# Mutations in an antibody Fv against mercuric reductase

The target is bacterial mercuric reductase: MIESEVLTVTGMKCGGCETNVKTKLDAIEGVVSVEASFKANEVKVEFDTEKTSLDDIIDTITGAGFTVI

The starting Fv, numbered sequentially along each chain, is: VH: QITLKESGPTLVKPTQTLTLTCTFSGFSLSDDDIFLSWIRQPPGKALEWLALIGAGEIKWNNPSLKSRLTVTKDTSKNQVVLTMTNMDPVDTATYYCARDLKNVAFDYWGQGTLVTVSS VL: DIQMTQSPSSLSTSVGDRVTITCRASQGVDDFFAWYQQKPGKAPKLLIYEASTLESGVASRFSGSGSGTDFTFTISSLQPEDVATYFCQQEWGIQDTFGQGTKLEIK

All structures and effects described here come from computation, and none from experiment.

## Heavy N103G and light G93D

Might a variant with heavy N103G and light G93D be expected to bind more poorly than the starting design?

No; it should bind better. In CDR-H3, heavy N103 rests against target K39, whereas glycine only grazes target F38. Light residue 93, in CDR-L3, brushes target C14 before and after. These contacts do not explain the gain, and neither mutation can be credited alone. Both enter the parent, the best design so far, on which the next step builds.

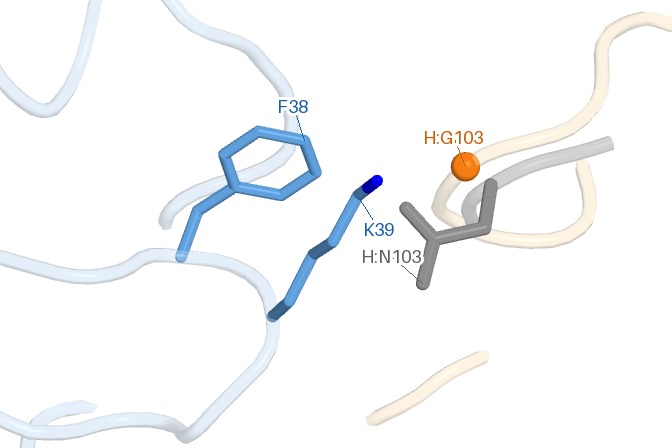
Heavy N103G, with the old side chain in gray, the new residue in orange, and target F38 and K39 in blue. The close-ups each come from a single predicted structure, whose polar contacts are dashed; the text follows the consensus of the predictions, so the two can differ.

## Heavy K102T, light D30N and light E91D

What's the binding verdict on heavy K102T with light D30N and E91D?

Unfavorable: much weaker binding is predicted. In the parent, heavy K102 of CDR-H3 lies against target F38 and hydrogen-bonds to its backbone and to target N41. Light E91 forms a salt bridge with target K13, while light D30 has no lasting contact. The variant cannot be placed reliably on the target, so which interactions fail is uncertain. The parent stays.

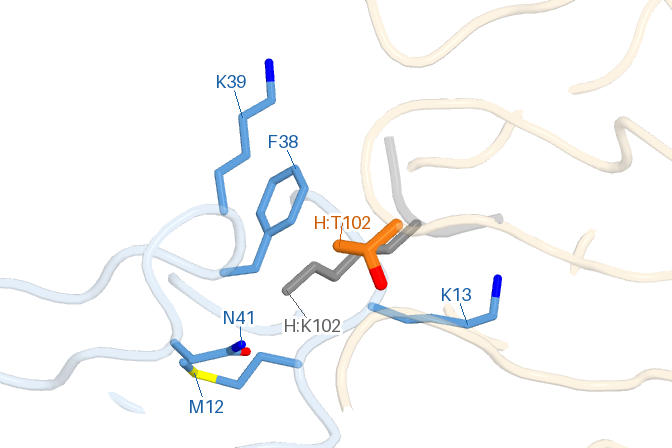
Heavy K102T near target K13, F38 and N41.

## Heavy D100A

Does heavy D100A render the antibody less effective at binding?

No; it is predicted to be about equally effective. Heavy D100, in CDR-H3, sits against target K13 and pairs with its charge, while alanine hardly reaches it. Light E91 and D96 also pair with that lysine, which may make this acid dispensable. The mutation is not carried forward.

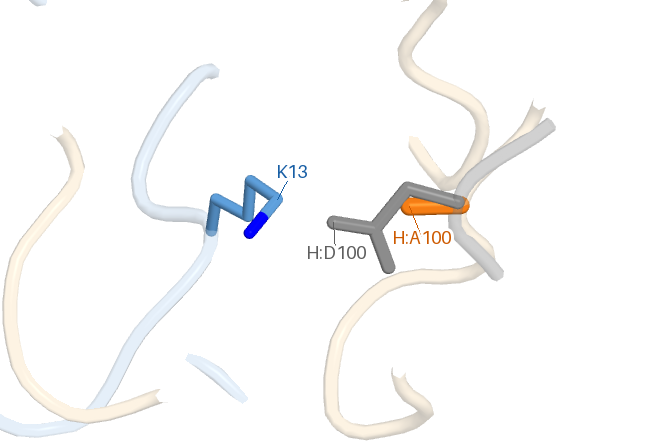
Heavy D100A beside target K13.

## Heavy I58V and light I94L

Can you tell whether heavy I58V with light I94L compromises binding?

Yes, predicted binding is compromised. Heavy I58, in CDR-H2, contacts target G11 and F66, but the shorter valine keeps only G11. In CDR-L3, light L94 retains the isoleucine's contact with target C17 and adds target K13. Lost hydrophobic packing against F66 is a plausible cause, though this step does not separate the mutations. Neither is kept.

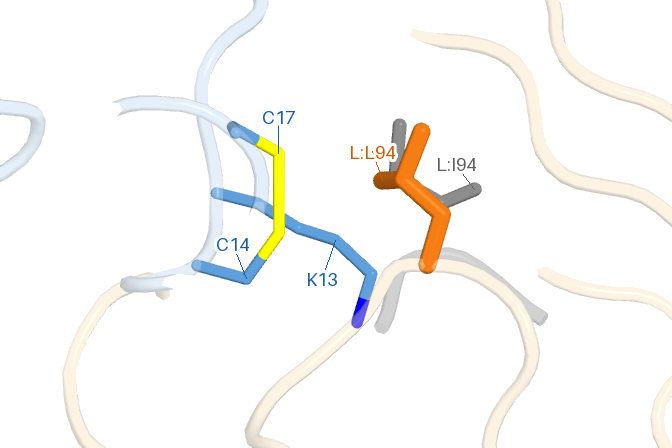
Light I94L with target K13, C14 and C17.

## Heavy D100A, heavy K102T and light E91D

Is the variant with heavy D100A, heavy K102T and light E91D an improvement over the parent?

No, it is computed to be a large setback. Heavy A100 gives up its salt bridge to target K13, while light D91 preserves its own. Heavy T102 still touches target F38 but lacks the hydrogen bonds to that residue's backbone and to target N41. Since heavy D100A alone changes little, suspicion falls on threonine's short reach, although altering both acids together could also matter. The parent is retained.

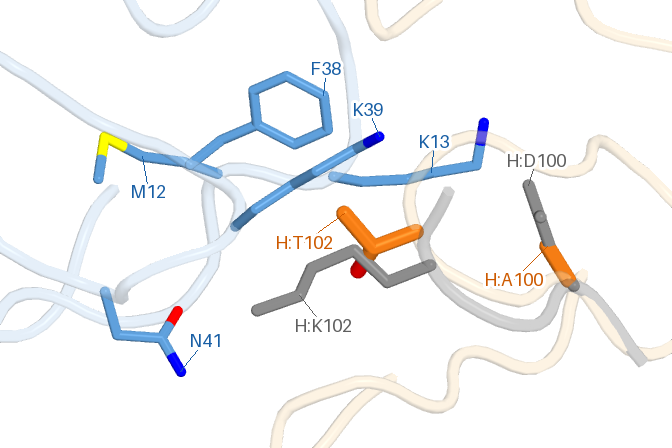
Heavy K102T and D100A near target K13, F38 and N41.

## Heavy K102L and light F32Y

Do heavy K102L and light F32Y favor binding or disfavor it?

They strongly disfavor it in the prediction. No trustworthy bound arrangement emerges, but a leucine side chain cannot donate the hydrogen bonds that heavy K102 makes. Tyrosine adds a hydroxyl to light F32, a CDR-L1 ring lying against target G15 and F38. Replacing the lysine is common to the large losses so far, which implicates it without isolating it. Both mutations are dropped.

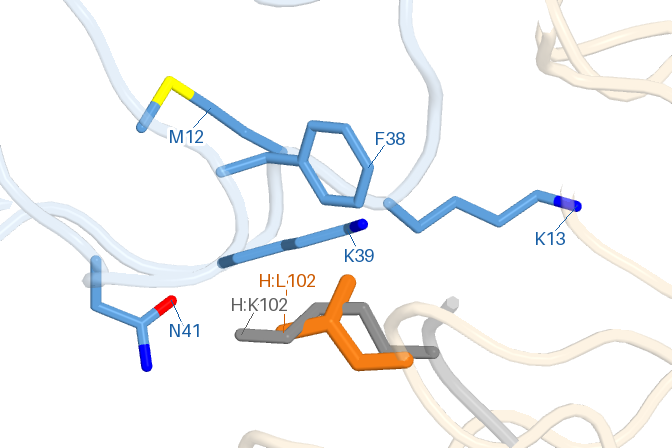
Heavy K102L near target K13, F38 and N41.

## Heavy D32I, heavy G103H and light E91D

Might heavy D32I, heavy G103H and light E91D together be expected to weaken binding?

No; this variant should bind better. In CDR-H1, heavy I32 keeps the contact with target T10 and also reaches target N41. Heavy H103 settles against target F38, which glycine only skims, and light D91 maintains the salt bridge to target K13.

Elsewhere, heavy D33 gains a hydrogen bond to target N41 and light F32 meets target C14, while light E50 loses its salt bridge to target K39. Fuller packing may outweigh that loss, though the credit cannot be divided. All three mutations pass into the new parent.

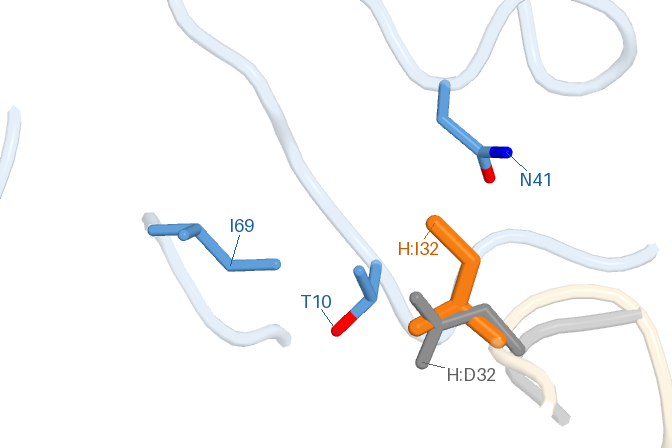
Heavy D32I with target T10, N41 and I69.

## Heavy I58W and light F32L

What's the verdict on heavy I58W with light F32L?

Unfavorable: binding is expected to be far weaker. Heavy W58 keeps target T10 and G11 but trades F66 for packing and a hydrogen bond with target T67. Light L32 holds target F38 yet loses C14 and G15.

Heavy I32, F35 and W60 also lose contact with target N41, G11 and G65, respectively. Light E50 regains its salt bridge and light W92 adds a backbone hydrogen bond to target G15, but these polar gains apparently cannot repay the disturbed packing. The parent stands.

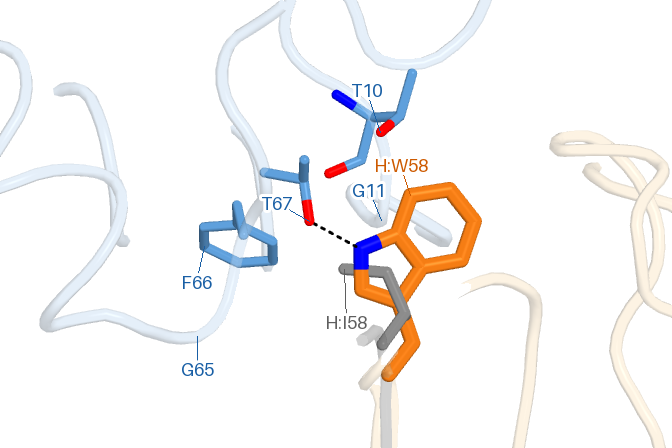
Heavy I58W among target T10, G11, F66 and T67.

## Heavy F35V

Does heavy F35V make the antibody less effective at binding?

Yes, it is predicted to be far less effective. Heavy F35, in CDR-H1, lies against target G11 and K13, and the valine variant has no dependable modelled position on the target. A broad ring can cover glycine's exposed backbone and lysine's hydrocarbon stem, so the small valine probably leaves a gap. Phenylalanine stays.

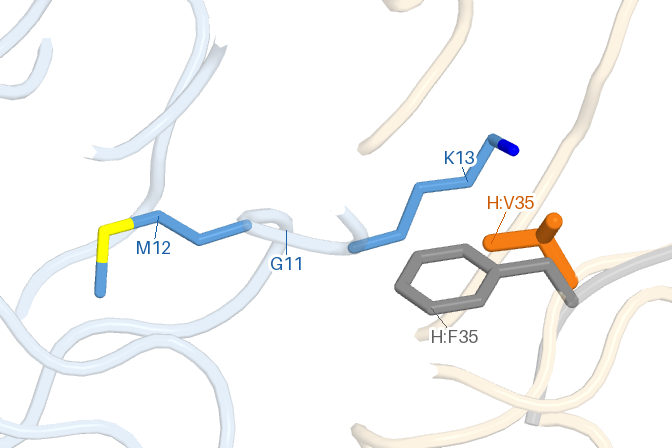
Heavy F35V laid onto the parent's pose, with target G11, M12 and K13.

## Heavy I32V

Can you tell whether heavy I32V compromises binding?

Binding should remain about intact. Valine, one carbon smaller, still contacts target T10 but no longer reaches target N41, suggesting that this packing against N41 contributes little. The parent keeps isoleucine.

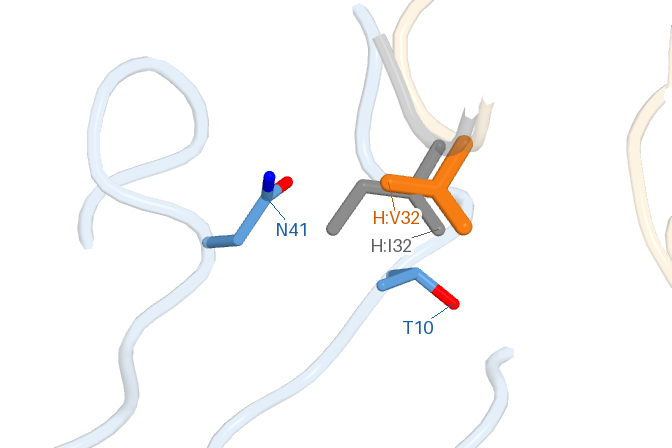
Heavy I32V beside target T10 and N41.

## Heavy W60R and light I94R

Is the variant with heavy W60R and light I94R an improvement over the parent?

No, its predicted binding is much poorer. In the parent, heavy W60 of CDR-H2 covers target G65 and F66, and light I94 touches target C17. The variant's placement is too uncertain to assign contacts. Charged arginines probably suit these largely nonpolar patches badly, especially near the positive target K13, but either mutation could be responsible. Neither is adopted.

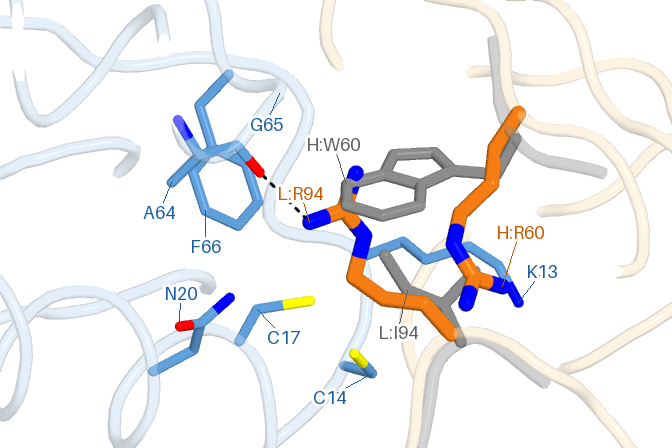
Light I94R and heavy W60R with target K13, C14, C17, G65 and F66.

## Light D91M

Does light D91M favor binding or disfavor it?

Neither, it seems from the prediction. Methionine gives up this CDR-L3 salt bridge to target K13 and merely brushes target C14. Heavy L52 and D100 also stop packing against K13. As with heavy D100A, the remaining acids may be enough to satisfy the lysine. The parent keeps aspartate.

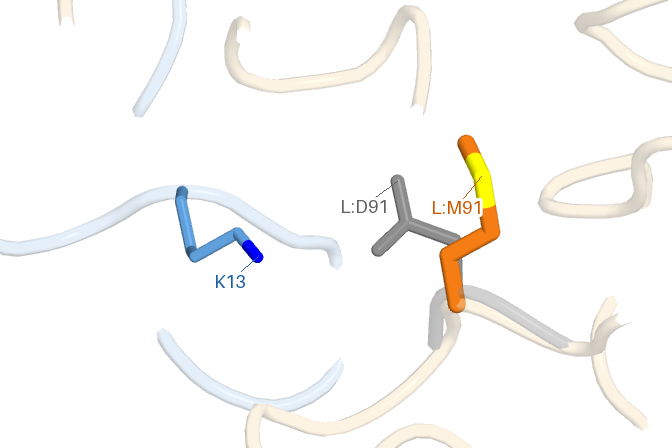
Light D91M beside target K13.

## Heavy I58L, light D91E and light D96L

Might a variant with heavy I58L, light D91E and light D96L be expected to bind more poorly?

Yes, far poorer binding is expected. Heavy L58 retains target G11 but loses T10 and F66, and light L96 forfeits a salt bridge to target K13. Light E91 keeps its bridge and, like light W92, gains a backbone hydrogen bond to target G15. Meanwhile, light F32 parts from target C14, and light I94 from target C17.

The altered shape at heavy 58, the missing charge at light 96, or both may account for the loss. The parent is unchanged.

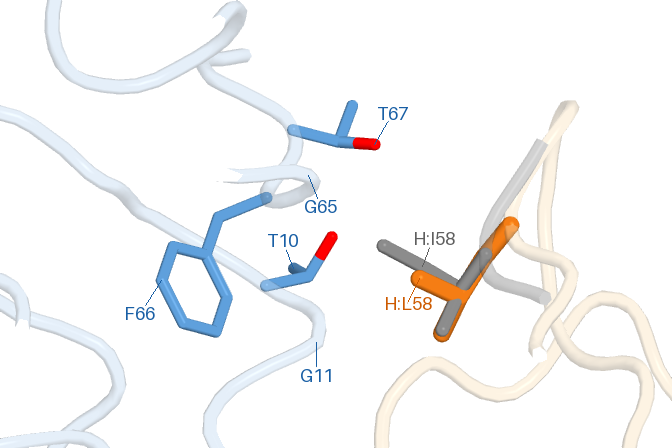
Heavy I58L among target T10, G11 and F66.

## Light F32E

What's the binding verdict on light F32E?

Favorable: stronger binding is predicted. Glutamate preserves the ring's contacts with target C14 and F38, and replaces packing against target G15 with a hydrogen bond to its backbone. Light E50 recovers its salt bridge to target K39 and light W92 reaches target T19, while heavy I32 leaves target N41 and light I94 leaves target C17.

Target G15 sits at the start of a helix, where free backbone NH groups tend to welcome a carboxylate, which may explain the gain. This variant becomes the parent.

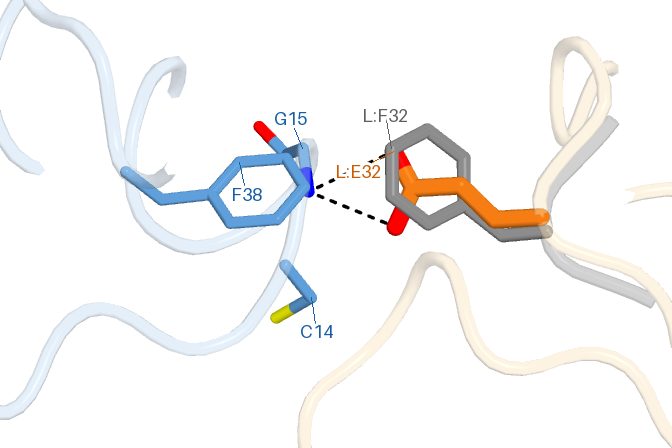
Light F32E with target C14, G15 and F38.

## Heavy I32L, heavy W60N and light E32W

Do heavy I32L, heavy W60N and light E32W render the antibody less effective at binding?

Yes, much less effective, as modelled. Heavy L32 adds target N41 and I69 to its contact with T10, but heavy N60 loses target F66 and scarcely meets G65. Light W32 covers target C14, G15 and F38 without glutamate's hydrogen bond. Heavy H103 and light E50 both release target K39. Losing the large heavy-chain ring and the light-chain hydrogen bond plausibly outweighs the added packing. None of these mutations is kept.

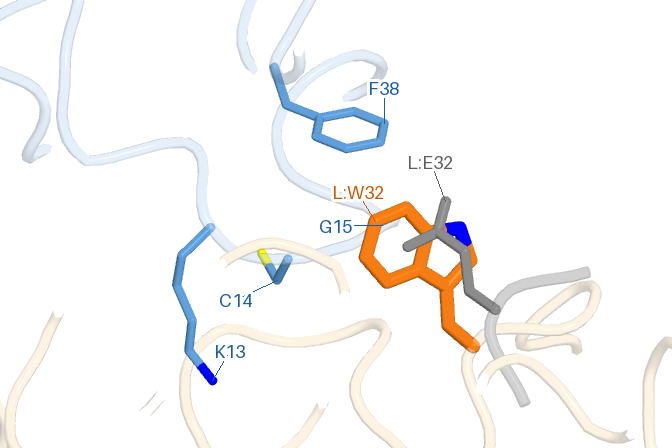
Light E32W with target K13, C14, G15 and F38.

## The resulting design and what the target wants

The best design overall carries heavy D32I and N103H with light F32E, E91D and G93D. It is predicted to bind far better than the start, and its interface is modelled with confidence.

Its sequence is: VH: QITLKESGPTLVKPTQTLTLTCTFSGFSLSDIDIFLSWIRQPPGKALEWLALIGAGEIKWNNPSLKSRLTVTKDTSKNQVVLTMTNMDPVDTATYYCARDLKHVAFDYWGQGTLVTVSS VL: DIQMTQSPSSLSTSVGDRVTITCRASQGVDDEFAWYQQKPGKAPKLLIYEASTLESGVASRFSGSGSGTDFTFTISSLQPEDVATYFCQQDWDIQDTFGQGTKLEIK

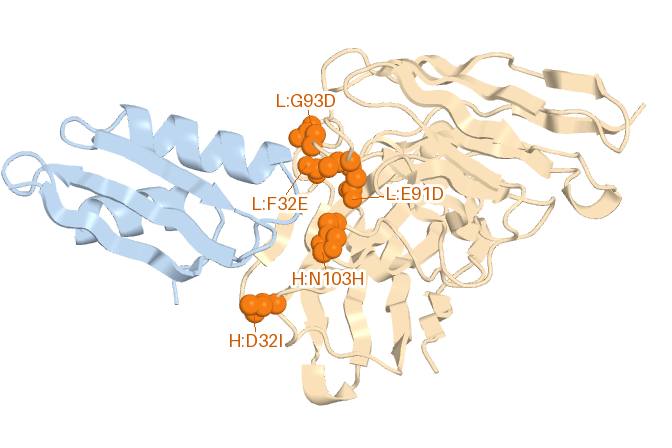
The final complex, with the target in pale blue, the antibody in pale orange and side chains that differ from the start as orange spheres.

The predictions favor surrounding target K13 with both packing and negative charge. Heavy F35 supplies a ring that valine cannot replace, while heavy D100 and light D91 and D96 supply acids. Heavy D100 or light D91 can be given up singly with little change; light D96 is never tested alone.

At the helix beginning with target G15, the predictions prefer glutamate to phenylalanine at light 32, alongside the backbone hydrogen bond from light W92 to target G16. Combined mutations suggest keeping heavy I58 and W60 as a hydrophobic cover for target F66, and the long donor heavy K102 for target N41 and the F38 backbone. Heavy 32 accepts isoleucine or valine against target T10.

The computed results argue against shrinking heavy F35 and, less directly, against reshaping heavy I58, putting polar residues in place of heavy W60, or shortening heavy K102. Extra contacts elsewhere do not rescue the variants carrying those changes.